# A nanobody against a DUF433 domain-containing protein

An arginine stood out from one of the target's helices, its positive charge met by a glutamate and a serine of the starting nanobody. The target was a DUF433 domain-containing protein from the Terrabacteria group. All structures were modelled, and every gain, loss or tie in binding was judged by computation rather than measured.

Target sequence: MALTVAPERVPLEPDAHGALRVAGTRIPLDTVIAAFNQGASPEEIALSYPSLELADIYAIIAYYLRHRPTVDAYLEAQDRLAQEARERYGVNETSRQIRERLLARRLAD

Starting nanobody: EVQLVESGGGLVQAGESLRLSCAASGSGFFYREMGWYRQPPGKQREGVAAISAFRSTSYAESVKGRFAISKANAKNTVYLQMNSLRPEDTAVYYCKVVRDDADYWGQGTQVTVSS

Co-folded model of the target and the binder:
């Protein structure tokens, strides 16, 4: 019996602010890649974030490994947004709160 | 389950240096941000320094140029190098780690700077 191999989409979707999330979840791409770069296995990531499917984590990591410069540039840009907000609002808020506030202000501009 | 182990606090004289460490541990622990906060005697807790998962750093204006936050390559460990310490740096220093689901705090380490 022959196996037919169809192309599969990378399970990433933009949110309302253009930030990439794992499809069907609120978990950002940043979280998966940060954990991977900190040495986490896909299985450890799935245990820490139960809304993530293991297959999606593997697909995202595979995509990252094939597109490192592009994904790294995206992550650096997201990190700069958080840095700019921190300079404006101080270090007292969480990075997720600061990012949401900064992106909302930039969209209003 | 995140466990934060802080160390390196103590009593030092003004002008001296001190290095704080905070190791975040626990199976499956991953973070977007780690940072240091402090609570001076009789004051509210204030942010000191933060480092993102992607190594960008932020500092309170009162410590810029004197303090440096960094993290270990292979571990979820953050350091705060505190140089040119002043009596006003006296505080309980807290480590914080941030994940998408919650912020996690250490129990704090005392830093006392005498003149």
């Amino acid at each position: 019996m022959a196996l037919t191999v169809a192309p599969e989409r990378v399970p990433l979707e933009p949110d309302a602010h253009g930030a990439l999330r794992v499809a069907g979840t609120r978990i950002p791409l940043d979280t998966v890649i940060a954990a991977f770069n900190q040495g986490a296995s896909p299985e450890e990531i799935a245990l820490s974030y139960p809304s993530l499917e293991l297959a999606d984590i593997y697909a995202i990591i595979a995509y990252y490994l094939r597109h490192r410069p592009t994904v790294d540039a995206y992550l650096e840009a997201q990190d700069r947004l958080a840095q700019e907000a921190r300079e404006r609002y101080g270090v007292n808020e969480t990075s997720r709160q600061i990012r949401e506030r900064l992106l909302a202000r930039r969209l209003a501009d | 389950e995140v466990q934060l182990v802080e160390s390196g606090g103590g009593l030092v004289q003004a002008g001296e240096s001190l290095r704080l460490s905070c190791a975040a541990s626990g199976s499956g622990f991953f973070y977007r941000e780690m940072g240091w906060y402090r609570q001076p005697p009789g004051k509210q807790r204030e942010g000191v320094a933060a480092i993102s998962a992607f190594r960008s750093t932020s500092y309170a204006e009162s410590v810029k140029g004197r303090f440096a936050i960094s993290k270990a390559n292979a571990k979820n460990t953050v350091y705060l190098q505190m140089n040119s310490l002043r009596p006003e740096d006296t505080a309980v220093y807290y480590c914080k780690v941030v994940r998408d689901d919650a912020d996690y705090w250490g129990q704090g380490t005392q830093v006392t700077v005498s003149s």

Numbering is sequential along each chain, with no antibody scheme. The arginine was target R86, and its partners were binder E33 and S58. Nearby, the binder's CDR2 loop lay against target D79 and Q83, while CDR1 reached target A35 and Q38. Each candidate was made from the best design so far and compared with it.

## The surface around target T31 and Y49

The first candidate combined F30Y and V98L. Binder F30 had rested on target A35, A40 and S48, while V98 had only grazed T94. The variant looked like neither a better nor a worse binder in the prediction and was set aside. Y30 lay against target T31, A35 and Y49 and hydrogen-bonded to Y49, apparently trading one set of contacts for an equivalent one. L98 stayed peripheral.

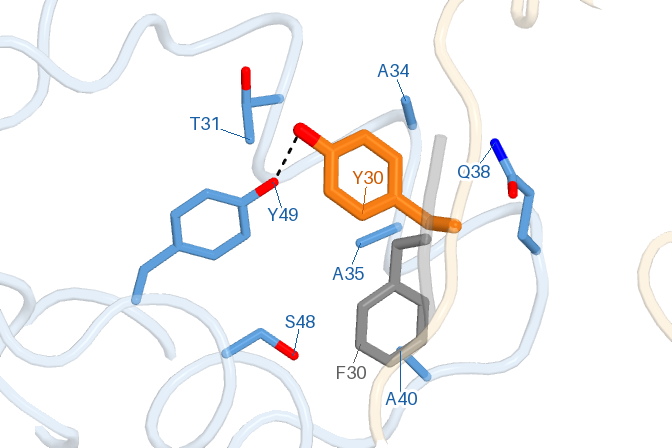
F30Y near target T31, A35, A40, S48 and Y49, with the old side chain gray, the new one orange and the target's residues blue. Dashes in these pictures mark polar contacts in a single prediction; the text counts only contacts that most of the models share.

D100F replaced a CDR3 aspartate that had hydrogen-bonded to target T31. The binder's predicted hold was stronger, and this became the best design so far. F100 settled against target I27, P28 and Y49, and binder R32 and S56 also gained contacts. Covering that largely nonpolar patch with a ring was probably worth more than the lost hydrogen bond.

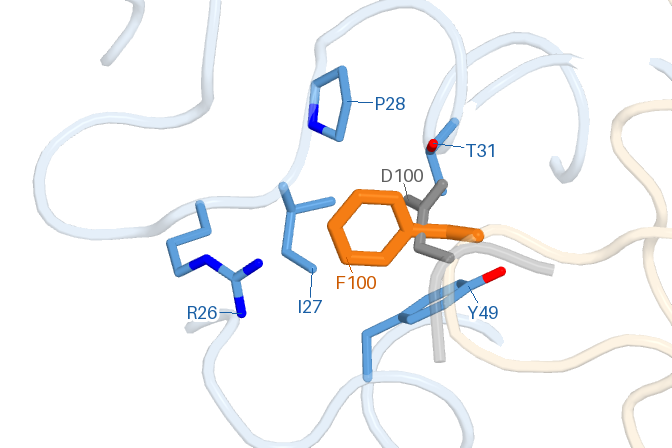
D100F beside target R26, I27, P28, T31 and Y49.

## CDR2 and binder position 100

S52N and F54M came together. Binder S52 had hydrogen-bonded to target D79, and F54 had nestled among D30, A34, L75 and D79. Predicted binding went down sharply, and the model could not place the nanobody reliably. Either the longer polar side chain or the loss of the flat ring could have been responsible.

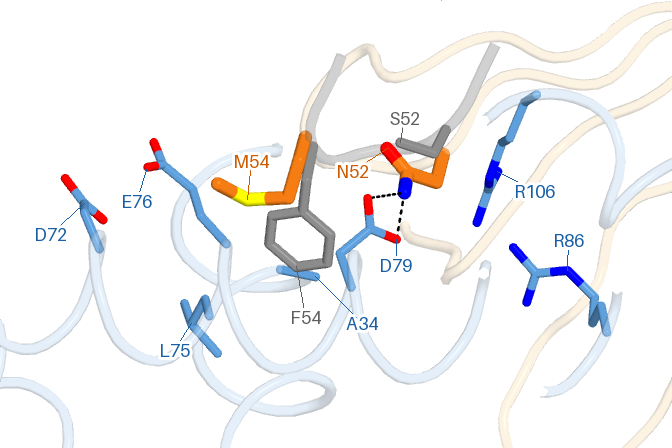
F54M and S52N near target A34, L75, D79 and R86.

The next pair was S58T and F100E. Binder S58 had touched and hydrogen-bonded to target R86, while F100 had covered I27, P28 and Y49. This looked like a far worse binder, with no dependable modelled pose. A charged glutamate would suit the nonpolar patch poorly, although the threonine may have contributed.

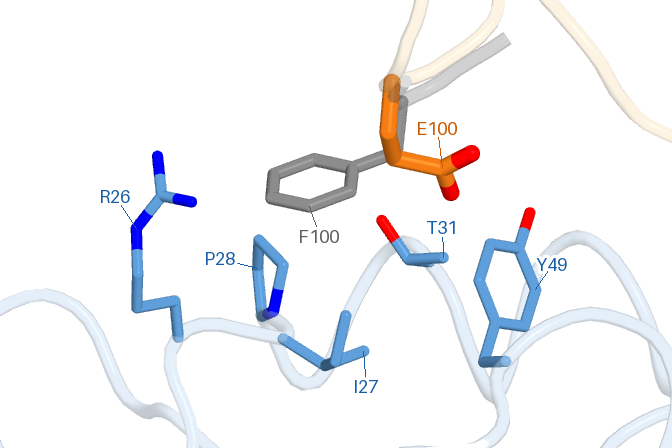
F100E laid onto the earlier design's pose, beside target I27, P28 and Y49.

S58T was then paired with F100D, altering the same contacts with target R86 and the I27 patch. The predicted hold was much weaker, again without a trustworthy pose. This sequence was simply the starting design plus S58T, so beyond the loss of the ring, it hinted that a branched side chain fitted badly beside R86.

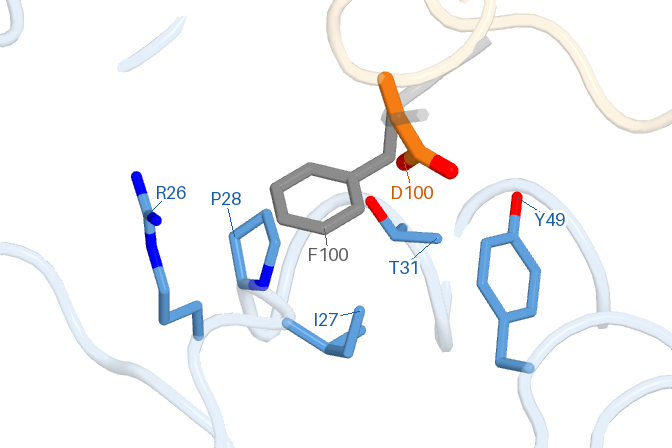
F100D beside target I27, P28, T31 and Y49.

F54W and T57Q changed the ring lying between target D30 and L75 and a binder residue whose backbone bonded to Q83. Computed binding went down. Q57 kept the backbone bond, but W54 lost touch with target D30, and binder S56 lost its backbone bond to D79. The larger ring may have nudged the loop out of place, though it was not tested alone.

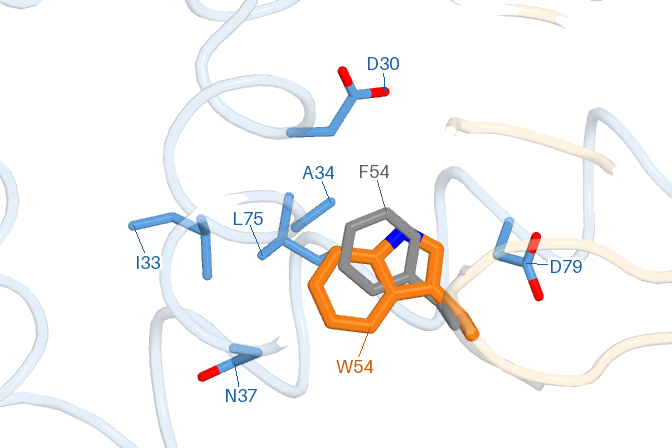
F54W among target D30, A34, L75 and D79.

## The edge of CDR3 and the contact with target R86

A102G removed a methyl group from a binder residue with no steady target contact. The variant looked like a worse binder in the prediction. G102 made no steady contact either, and binder R32 slipped off target T31. Direct contacts explained little here, but glycine may have made CDR3 too flexible.

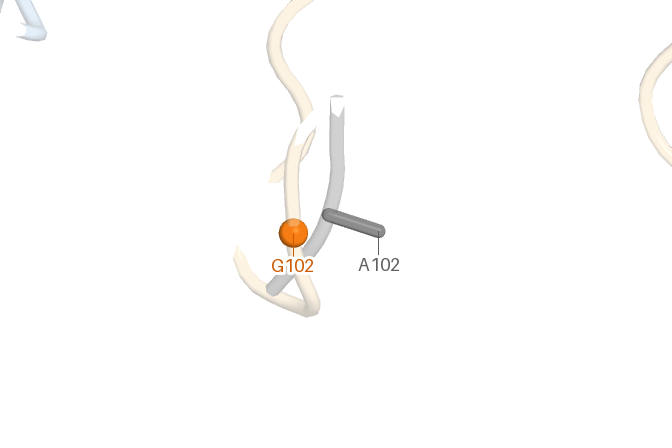
A102G, with no target residue close enough to be drawn.

S58A and K96Q altered the binder serine bonded to target R86 and a lysine that merely brushed T94. The predicted hold was essentially unchanged, and neither swap was kept. A58 still leaned on R86 without the hydrogen bond, Q96 stayed marginal, and binder E33 lost a bond to target S95. Small size seemed to matter more at position 58 than the hydroxyl.

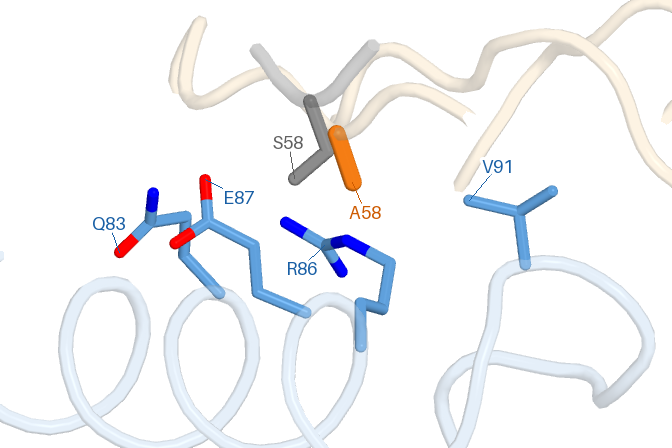
S58A near target Q83, R86, E87 and V91.

## Around target Q38 and A34

Y31W was combined with A53M. Binder Y31 had laid its ring on target Q38 and bonded to it through the backbone, while A53 had lightly touched A34 and Q38. Predicted binding fell steeply, and no convincing pose emerged. Both swaps added bulk near Q38, so crowding was a plausible cause.

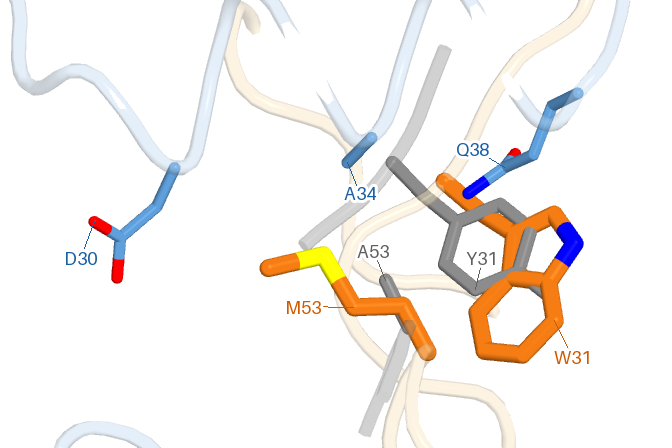
Y31W and A53M near target D30, A34 and Q38.

F29M and Y31I replaced both a binder ring that skimmed target Q38 and the one that rested on it. The variant looked like a much worse binder, and its modelled position was uncertain. Branched isoleucine may have been a poor substitute for a flat ring, or F29 may have been supporting the loop.

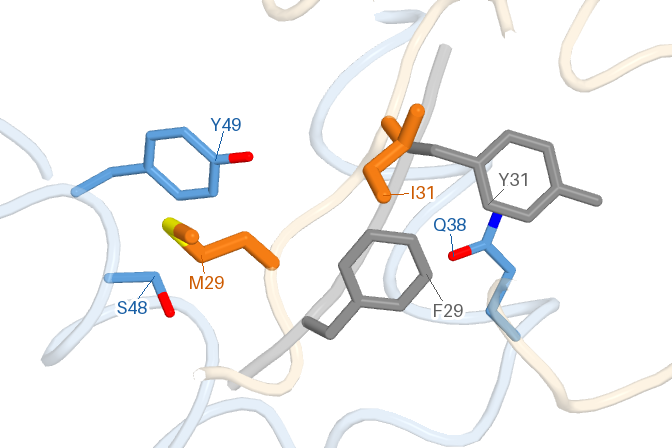
Y31I and F29M near target Q38, S48 and Y49.

Next came F54D and R99I. Binder F54 had sat among target D30, A34, L75 and D79, and binder R99 had by then only grazed S48 and Y49. The predicted hold was far weaker, with no reliable pose. An aspartate between target D30 and D79 would probably be repelled, although R99I could not be cleared of blame.

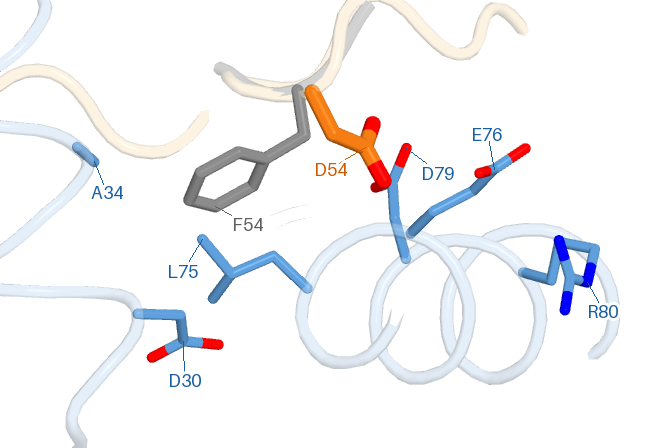
F54D laid onto the earlier design's pose, among target D30, A34, L75 and D79.

Y31S, made alone, removed the binder ring lying on target Q38. Computed binding dropped sharply. S31 kept the backbone bond but no longer covered Q38, while binder R32 lost target T31 and E33 lost a bond to S95. The ring evidently mattered in its own right, perhaps also by steadying its neighbors.

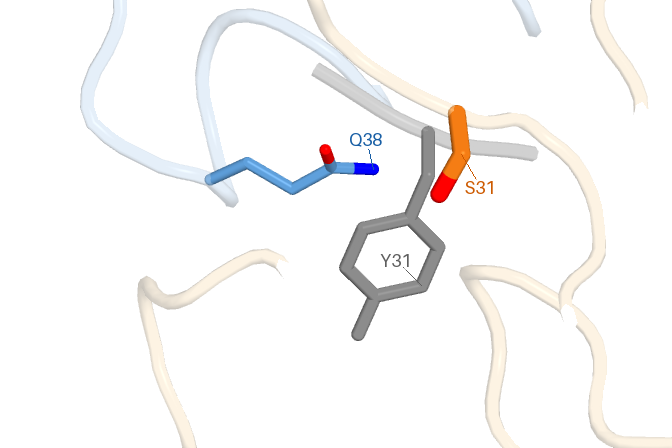
Y31S beside target Q38.

Y31R and R99K changed that same ring and the binder arginine at the fringe of target S48 and Y49. The model saw a far worse binder and could not settle on a pose. The result fitted a need for a ring on Q38, though the lysine's share was unknown.

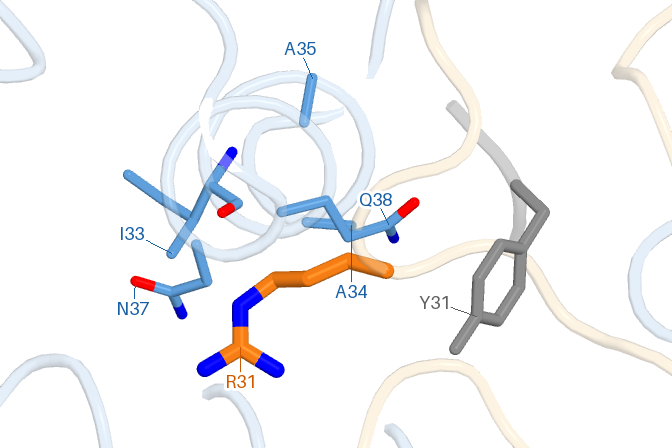
Y31R laid onto the earlier design's pose, near target A34, A35 and Q38.

## Around target D30, D79 and Y49

R32L and R55G replaced two binder arginines. R32 had formed a salt bridge with target D30 and had touched and hydrogen-bonded to T31, but it also sat near the like charge of target R99. R55 had scarcely reached D79. The predicted hold was stronger, and both swaps joined F100 in the best design so far.

L32 kept contact with T31, and G55 remained marginal. Binder D101 now leaned on target Y49, and D103 formed a salt bridge with target R96. Relief of repulsion may have outweighed the lost bridge to D30, or glycine may have eased the CDR2 turn.

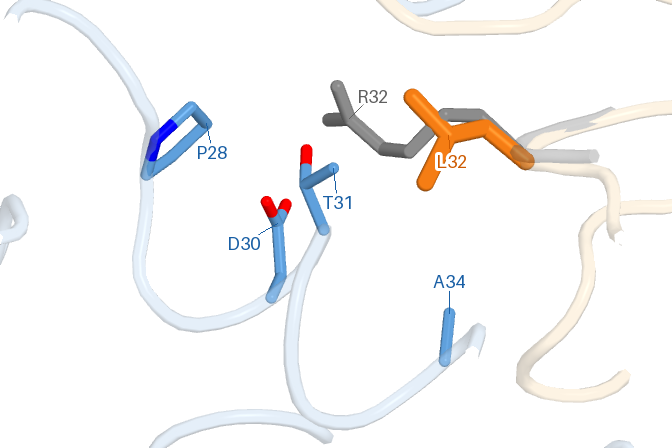
R32L near target P28, D30, T31 and A34.

S56Y and F100Y followed. Binder S56 had bonded to target D79 through both backbone and side chain and had touched Q83, while F100 had covered R26, I27, P28 and Y49. Predicted binding went down. Y56 lay against target E76 and D79 without those bonds, Y100 lost R26, and binder F54 and S58 stopped resting on D79 and R86, respectively. Bulk at position 56 probably disturbed CDR2, though the added hydroxyl at 100 may also have had a cost.

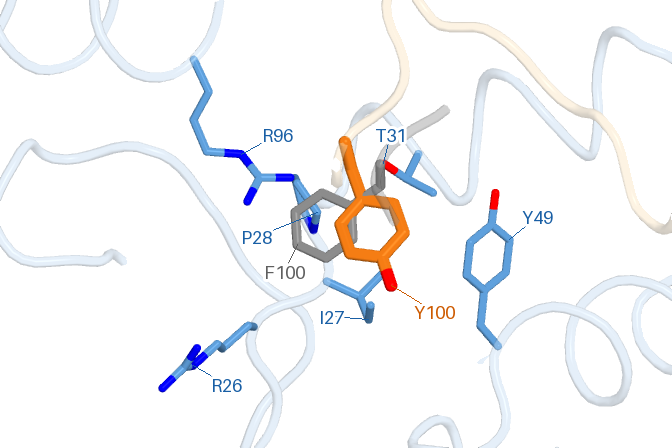
F100Y beside target R26, I27, P28 and Y49.

Y31F and D101E altered the binder ring on target Q38 and the aspartate against target Y49. The variant looked like a better binder in the prediction and became the best design so far. F31 kept both the ring contact and the backbone bond, suggesting that the hydroxyl was dispensable. E101 added a hydrogen bond to Y49, plausibly through its longer reach, but the gain belonged to the pair.

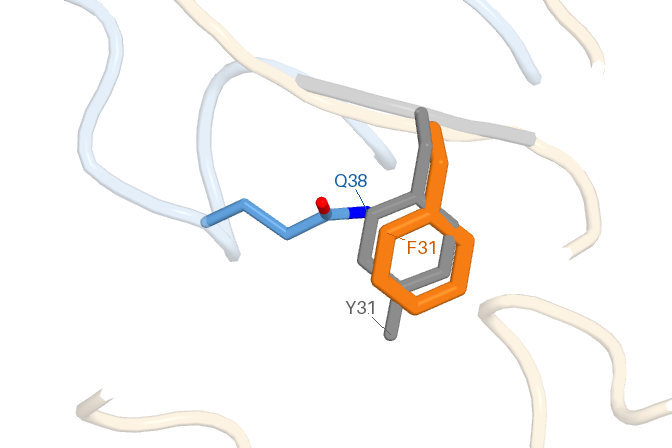
Y31F beside target Q38.

E101L and D103Q removed two acidic binder residues, one bonded to target Y49 and the other by then barely reaching T94. The predicted hold was weaker. L101 left Y49 and only brushed target R26, and Q103 had no steady partner. The lost Y49 contact was a likely cause, as was reduced negative charge near the target's arginines.

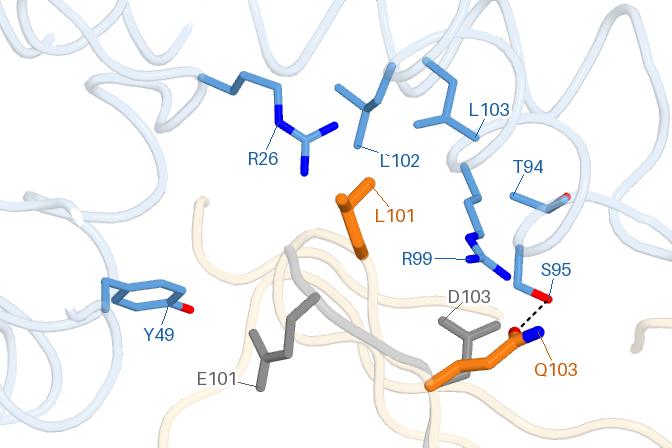
E101L and D103Q near target R26, Y49, T94 and R99.

F31A and S56Y replaced the binder ring on target Q38 and the serine that now bonded to both D79 and R86. Computed binding went down. A31 retained only the backbone bond, Y56 rested on Q83 without hydrogen bonds, and binder S58 lost its bond to R86. Both swaps gave up contacts, so either could have caused the decline.

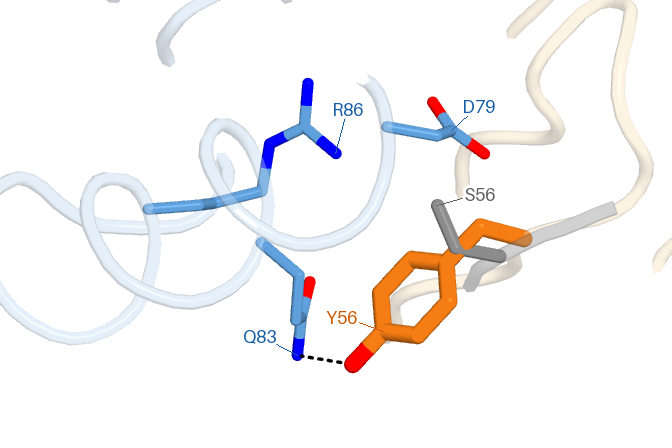
S56Y near target D79, Q83 and R86.

## The whole interface

The best design overall carried Y31F, R32L, R55G, D100F and D101E. It was predicted to bind far better than the start, with a confidently modelled interface.

Final nanobody: EVQLVESGGGLVQAGESLRLSCAASGSGFFFLEMGWYRQPPGKQREGVAAISAFGSTSYAESVKGRFAISKANAKNTVYLQMNSLRPEDTAVYYCKVVRFEADYWGQGTQVTVSS

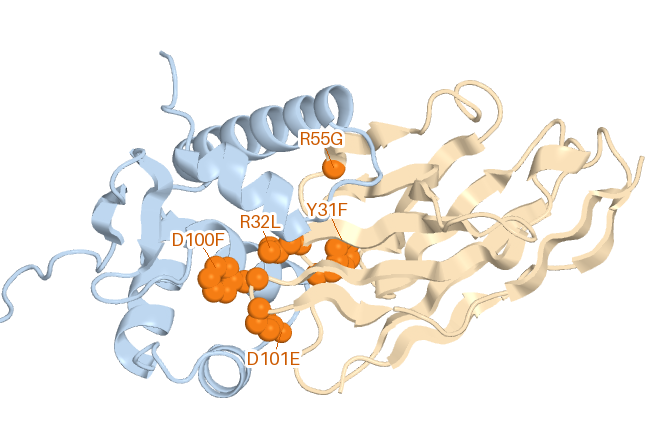
The final complex, with the target pale blue, the binder pale orange and the side chains that differ from the start as orange spheres.

The predictions favored aromatic rings at the binder's main points of contact: phenylalanine at 100 over target I27, P28 and Y49, phenylalanine or tyrosine at 31 on Q38, and phenylalanine at 54 between A34 and L75. Position 30 appeared to accept either ring against A35.

Polar contacts completed the favored interface. Small binder serines at 52, 56 and 58 served target D79 and R86, with alanine tolerated at 58. Binder E33 paired with R86 and E101 bonded to Y49, while framework Y37 and G47 held the target loop at V91 and N92. Leucine at 32 and glycine at 55, taken together, were preferred to arginines.

The clearest things to avoid, by these predictions, were losing the ring at 31 and putting glycine at 102. Paired swaps also argued against acidic residues at 54 or 100, leucine at 101, and added bulk at 52, 53, 54, 56 or 58.